Mutating a nanobody against an AraC family regulator

The target is an AraC family transcriptional regulator from Bacillota, possibly a single domain of it: MLRCFKNITGQSPFEYLKNYRLRNTAYMIKNTSDSINAICGLCGFDDHSYFSKAFKEAYGCSPRDFRK

The starting binder is a 125-residue nanobody: QVQLVETGGGLVQTGGSLRLSCKASGRDVSRYSMGWFRQAPGKERDFVAKISSSGSTTTYADSVKGRFTISRDNASNMVYLLMNNLKPEDTAVYYCAATWDMKTTLVYPEFFDYWGQGTQVTVSS

The predicted pose of the binder on its target:
């Protein structure tokens, strides 16, 4: 983690990176027509099953439903 | 896709109050978390407050807790920051920002997708 931790949640560097990658996928899902699988890889997720689970935990719905 | 416009900045005496407003427009704006950040000259853009899309969850920087209140009105797509007991260290350009709701609390500028132009708040001693 290169940034000095100035957050009130105590978020770890690992959680920060995961959430940053998830935010990038959400942005691309809403603003591009790229496939969910392509977005997953472009944003740094190696495992599509892990990505789908993590995305649902963070946003409350699947990546496909989020696009709707 | 989302446009944000801040108003309500100005010059105020120490101990005074201001209310900032942010008008959000665009698709699905009521589904976004909204936040306020501020940037003093020569400093990084710092977190001030954040409110969830429903308005049910708020988060504040420690430096403003008890003095500032974030609120929103989804019927008018407005977000407000009520600033009480202002201090000279609150002097900054204040920015409204938006990002899709996440269950974790995001307080870093790089997590916000859309930004307003900023409004200046100056607190005189």
């Amino acid at each position: 983690m290169l940034r000095c931790f100035k957050n009130i949640t105590g978020q770890s560097p690992f959680e920060y990176l995961k959430n940053y990658r998830l935010r990038n996928t959400a942005y691309m899902i809403k603003n591009t027509s790229d496939s969910i699988n392509a977005i997953c890889g472009l944003c740094g997720f190696d495992d599509h099953s892990y990505f789908s689970k993590a995305f649902k935990e963070a946003y409350g719905c699947s990546p496909r439903d989020f696009r709707k | 896709q989302v446009q944000l416009v801040e108003t309500g900045g100005g010059l105020v005496q120490t101990g005074g109050s201001l209310r900032l407003s942010c008008k959000a427009s665009g698709r699905d704006v009521s589904r976004y978390s909204m936040g306020w950040f501020r940037q003093a000259p020569g400093k990084e853009r710092d977190f001030v407050a954040k409110i969830s899309s429903s308005g049910s969850t708020t988060t504040y920087a420690d430096s403003v807790k008890g003095r500032f209140t974030i609120s929103r009105d989804n019927a008018s797509n407005m977000v407000y920051l009520l600033m009480n007991n202002l201090k000279p260290e609150d002097t900054a350009v204040y920015y409204c920002a938006a990002t899709w709701d996440m269950k974790t609390t995001l307080v870093y500028p790089e997590f916000f997708d859309y930004w307003g132009q900023g409004t200046q708040v100056t607190v005189s001693s």

The site is largely helical, and the binder meets it through its CDR3 loop. Binder Trp100 lies against target Lys30, Tyr59 and Phe66, binder Phe111 against target Tyr16, Asn19, Tyr20 and Arg23, and the backbone of binder Lys103 hydrogen-bonds to that of target Ala58. Numbering is sequential along each chain, not an antibody scheme. All structures and outcomes here are computed, and none is measured.

Every mutation is in the binder, and each mutant is built from, and compared with, the best design so far.

1. Problem: Does predicted binding get worse or better with Thr57 to Ser? Solution: Most likely neither. Neither side chain at this CDR2 position holds a target contact. Binder Thr104 loses its hydrogen bond to target Asn19, at no evident cost. Thr57 stays.

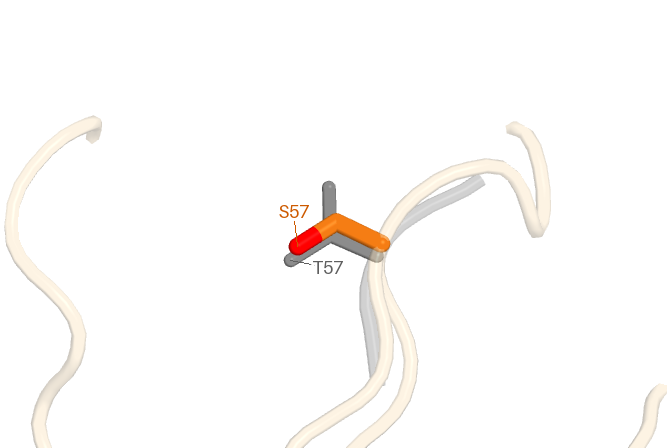
Thr57 to Ser, with the old side chain gray and the new orange; target residues, blue in these close-ups, are too distant to appear. Only one of the repeated predictions is pictured each time, with dashes for its possible hydrogen bonds; the text counts only contacts that most of the models share.

2. Problem: Is predicted binding better after Tyr108 to Arg, or not? Solution: Not. It's worse. The CDR3 tyrosine rests against target Tyr16, whereas the mutant finds no reliable placement. In this setting, a flexible cation may be a poor substitute for the ring.

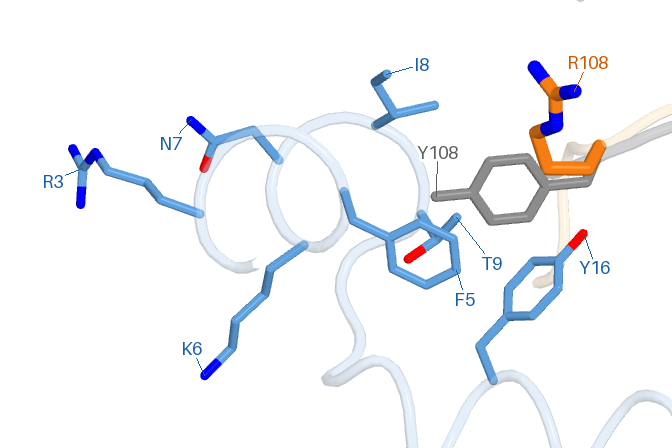
Tyr108 to Arg, with target Arg3, Asn7 and Tyr16.

3. Problem: Is Tyr32 to Leu likely to strengthen binding? Solution: Yes, the predicted gain is large. Neither residue at this CDR1 position keeps a target contact, but binder Asp28 gains a salt bridge to target Lys30, binder Tyr108 a hydrogen bond to the target's Asn7 backbone, and binder Tyr114 packing against target Tyr27. Perhaps the smaller side chain lets the loops settle differently. Leu32 is carried forward.

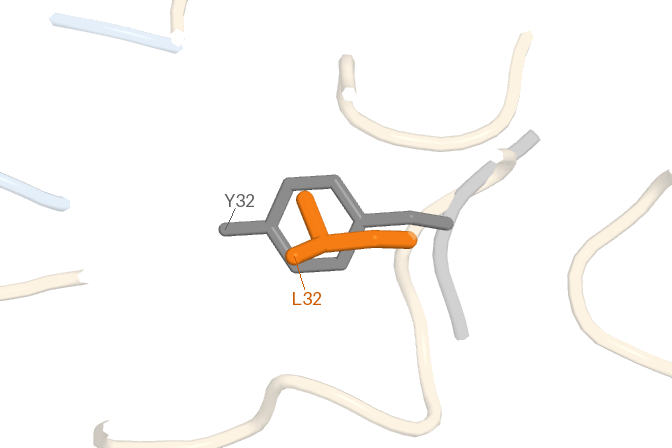
Tyr32 to Leu, with no target residue in range.

4. Problem: What is the net effect of Val107 to Thr, Tyr108 to Arg and Asp113 to Ser? Solution: A large predicted loss, with no dependable pose. Val107 has no lasting contact, but Tyr108 touches target Asn7 and Tyr16, and Asp113 pairs with target Arg23. Serine cannot form that salt bridge, though no single mutation can be blamed.

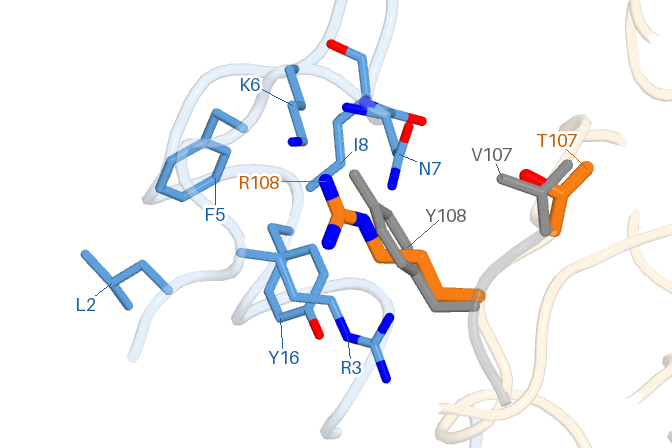
Tyr108 to Arg and Val107 to Thr, laid onto the earlier pose, with target Asn7 and Tyr16.

5. Problem: Can you tell me whether binding gets worse or better with Phe112 to Ile? Solution: Much worse, most likely. Phe112 only grazes target Arg23. Ile112 hydrogen-bonds to it through the backbone, but binder Glu110 loses its own backbone bond to that arginine, and binder Asp113 its packing there. The ring may help shape CDR3.

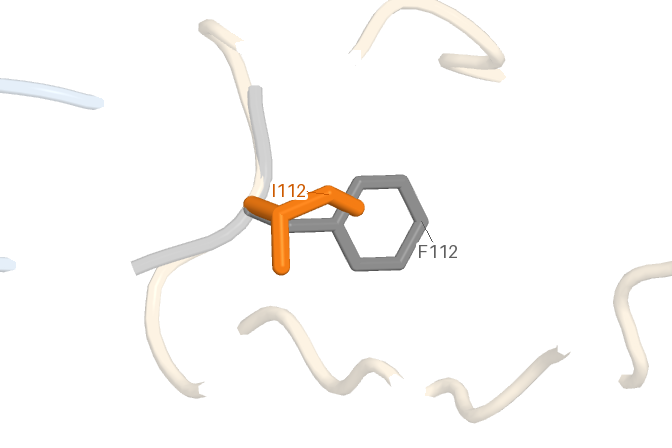
Phe112 to Ile, with no target residue near enough to draw.

6. Problem: Is binding better after Thr57 to Ser, Met102 to Phe and Phe111 to Tyr, or not? Solution: Not. It's predicted to be far worse, and the pose is uncertain. Ser57 alone was neutral earlier, so suspicion falls on the two CDR3 mutations, which both enlarge side chains that lie against target Asn19.

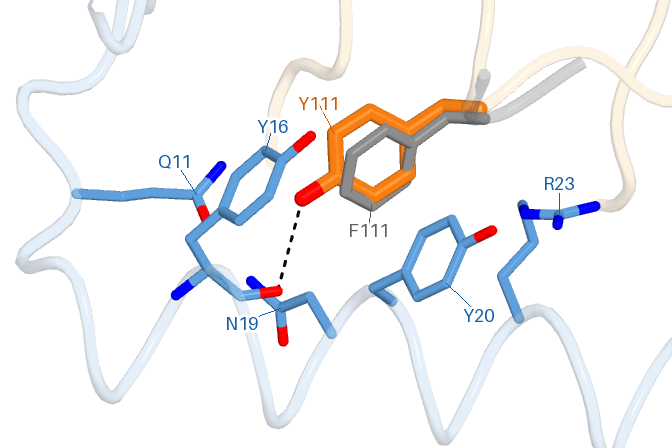
Phe111 to Tyr, with target Tyr16, Asn19, Tyr20 and Arg23.

7. Problem: Is Met102 to Phe alone likely to strengthen binding? Solution: No, it probably weakens it greatly. Phenylalanine keeps methionine's contacts with target Asn19, Leu22 and Tyr59 and adds Ala58. Binder Tyr108 meanwhile reaches target Thr9 but loses its bond to target Asn7. A rigid ring may shift the loop, and this mutation could suffice to explain mutant 6.

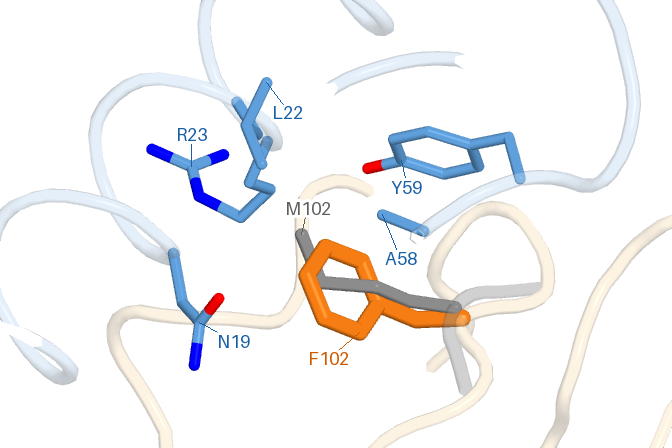
Met102 to Phe, with target Asn19, Leu22, Ala58 and Tyr59.

8. Problem: What is the net effect of Asp101 to Thr with Glu110 to Asp? Solution: A large loss in predicted binding, leaving no trustworthy pose. Asp101 merely brushes target Ala58 and Tyr59, while Glu110 salt-bridges to target Arg3 and hydrogen-bonds to target Tyr16. The shorter aspartate may not reach, but neither mutation is tested alone.

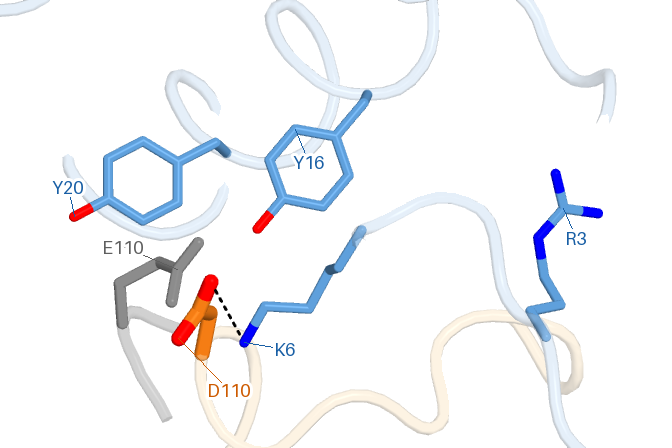
Glu110 to Asp, with target Arg3, Tyr16 and Tyr20.

9. Problem: Does binding get worse or better with Met102 to Ile? Solution: Far worse, most likely. Isoleucine touches target Ala58 and Tyr59 but gives up Asn19 and Leu22. Since both a ring and a branched chain fare badly, this spot seems to suit methionine's slender flexibility.

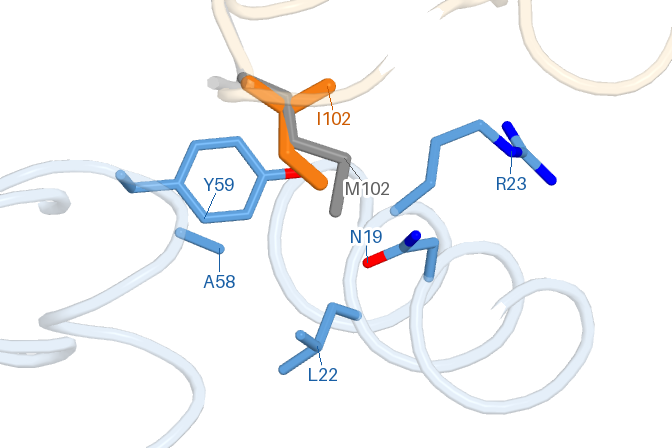
Met102 to Ile, with target Asn19, Leu22, Ala58 and Tyr59.

10. Problem: Is predicted binding better after Thr105 to Phe and Tyr108 to Val, or not? Solution: Not. It's much worse. Thr105's light touch on target Gln11 disappears, as do Tyr108's contacts with target Asn7 and Tyr16. Neither new hydrophobic side chain finds a steady partner, and binder Asp113 stops packing against target Arg23.

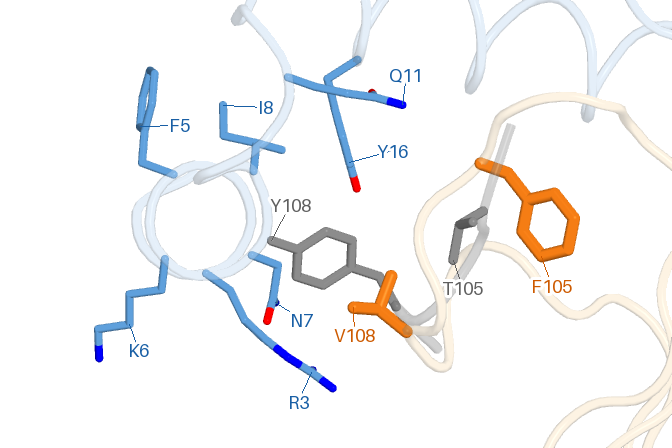
Tyr108 to Val and Thr105 to Phe, with target Asn7, Gln11 and Tyr16.

11. Problem: Are Thr105 to Asp and Tyr108 to Arg likely to strengthen binding? Solution: Yes, likely. The contacts do not explain it: Asp105 holds none, and Arg108 trades target Asn7 and Tyr16 for a glancing touch on Thr9. Arg108 was unfavorable in mutant 2, which lacked both Leu32 and Asp105, so its effect seems to depend on context. Both mutations are kept.

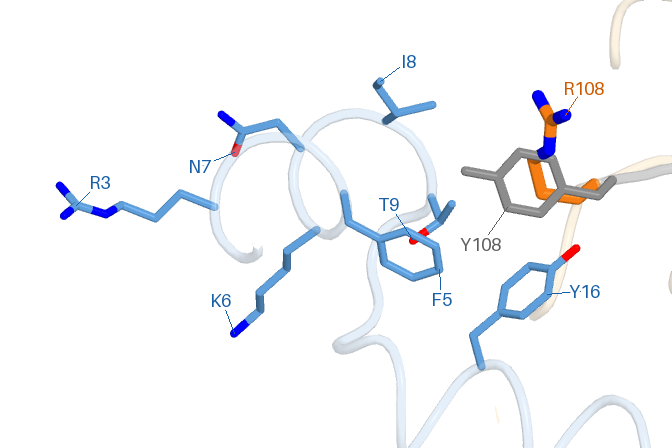
Tyr108 to Arg, with target Asn7, Thr9 and Tyr16.

12. Problem: What is the net effect of Ser56 to Gly, Asp101 to Pro and Leu106 to Pro? Solution: A net loss in predicted binding. Position 56, in CDR2, stays clear of the target, and Pro101 skims target Ala58 and Tyr59 as aspartate does. Pro106 gives up leucine's contact with target Asn19. Binder Trp100 and Asp113 also lose packing against target Ala26 and Arg23, respectively.

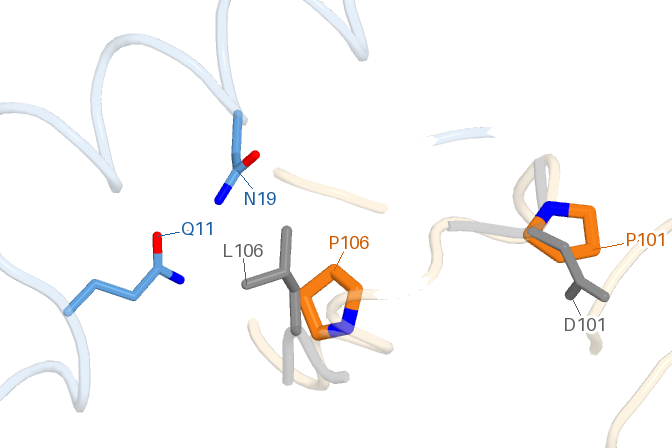
Asp101 to Pro and Leu106 to Pro, with target Gln11 and Asn19.

13. Problem: Does binding get worse or better with Ser56 to Gly, Thr99 to Ile and Asp101 to Pro? Solution: Worse, most likely. Ile99 drops threonine's faint contact with target Arg23, whose backbone partner switches from binder Glu110 to Phe112. Binder Tyr114 gains target Asn31, while contacts with target Ala26 and Asn19 are lost. These trades give no clear cause.

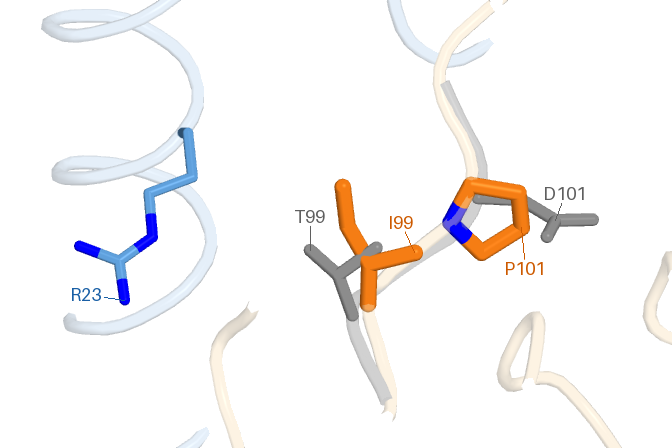
Asp101 to Pro and Thr99 to Ile, with target Arg23.

14. Problem: Is predicted binding better after just Ser56 to Gly and Asp101 to Pro, or not? Solution: Not. It's worse. Contacts at both positions are unchanged, though binder Trp100 again leaves target Ala26. Glycine loosens a backbone and proline restricts it, so loop shape may be responsible.

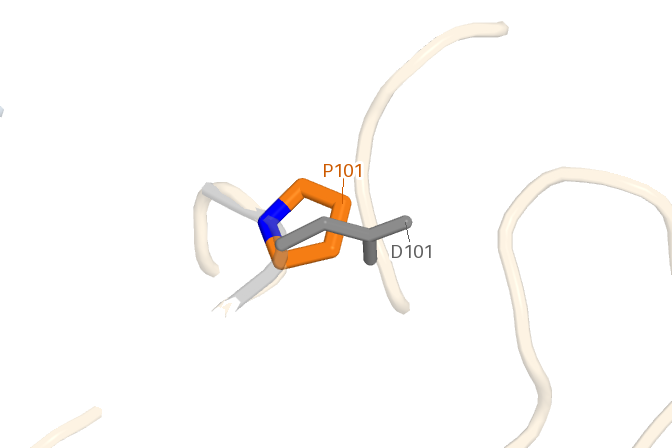
Asp101 to Pro, with no target residue in range.

15. Problem: Is Thr57 to Ser likely to strengthen binding on this background? Solution: No, probably neutral. Position 57 still has no steady contact, and Thr57 stays. Binder Trp100 loses target Ala26 here too, suggesting that this contact matters little.

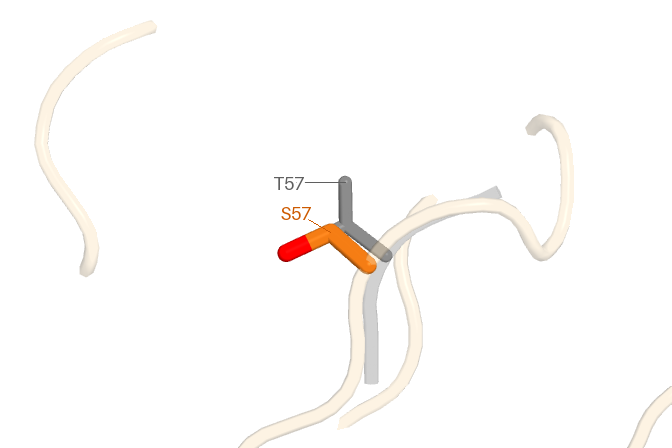
Thr57 to Ser, with no target residue close by.

16. Problem: What is the net effect of Thr99 to Ile, Asp101 to Pro and Leu106 to Pro? Solution: A net gain in predicted binding. Binder Tyr114 gains target Asn31, yet several contacts with target Asn19, Arg23 and Ala26 go, so the interface explains little. The prolines may stiffen CDR3 usefully. Mutants 12 to 14 all carry Gly56, making it a suspect there, though it is never tested alone. All three new residues are kept.

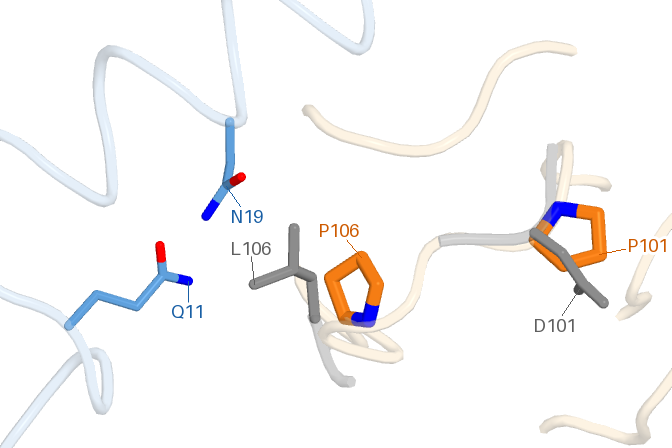
Asp101 to Pro and Leu106 to Pro, with target Gln11 and Asn19.

17. Problem: Does binding get worse or better with Glu110 to Phe, Phe112 to Trp and Tyr114 to His? Solution: Much worse, most likely, with no reliable pose. Phenylalanine cannot make Glu110's hydrogen bond to target Tyr16, tryptophan adds bulk beside target Arg23, and histidine may not match Tyr114's reach to target Tyr27 and Asn31. Their separate effects are unknown.

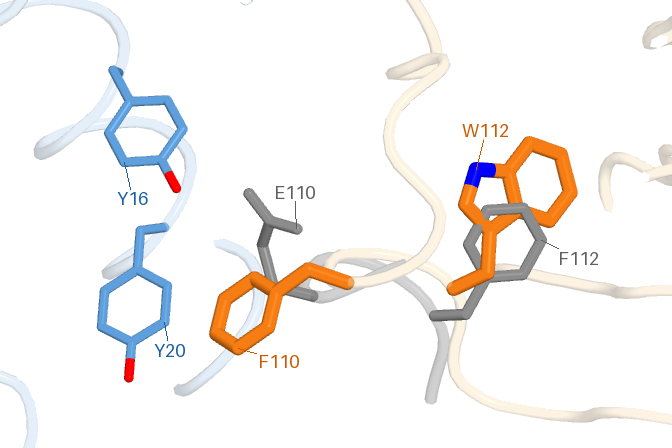
Glu110 to Phe and Phe112 to Trp, with target Tyr16 and Tyr20.

The best design overall is mutant 16, predicted to bind far better than the start. It carries Leu32, Ile99, Pro101, Asp105, Pro106 and Arg108: QVQLVETGGGLVQTGGSLRLSCKASGRDVSRLSMGWFRQAPGKERDFVAKISSSGSTTTYADSVKGRFTISRDNASNMVYLLMNNLKPEDTAVYYCAAIWPMKTDPVRPEFFDYWGQGTQVTVSS

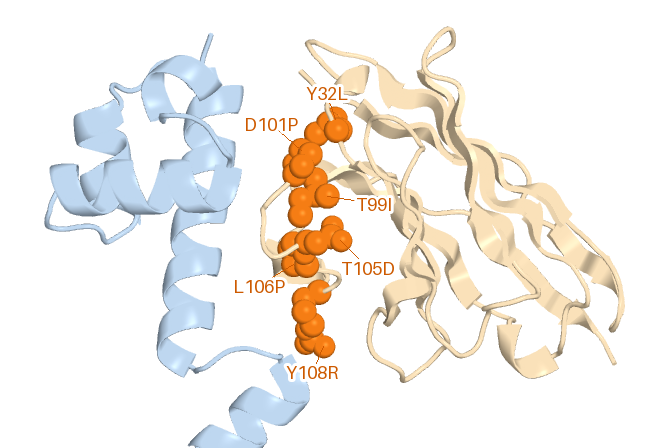
The final complex, with the target pale blue, the binder pale orange and the mutated side chains as orange spheres.

What does this target want from a binder? The predictions favor aromatics at binder 100, against target Lys30 and Phe66; at 111, among target Tyr16, Asn19, Tyr20 and Arg23; and at 114, against target Tyr27 and Asn31. They favor flexible methionine at 102, a backbone bond from 103 to target Ala58, and glutamate at 110 to reach target Tyr16. Acids at binder 28 and 113 complement target Lys30 and Arg23, although binder Arg31 leaves a like charge near that lysine.

The predictions disfavor Phe or Ile at 102, Ile at 112, and the tested combinations that include Gly56 or replace Glu110 or Asp113. The favorable mutations all place residues that make little or no target contact, so loop shape appears to matter alongside the side chains that touch.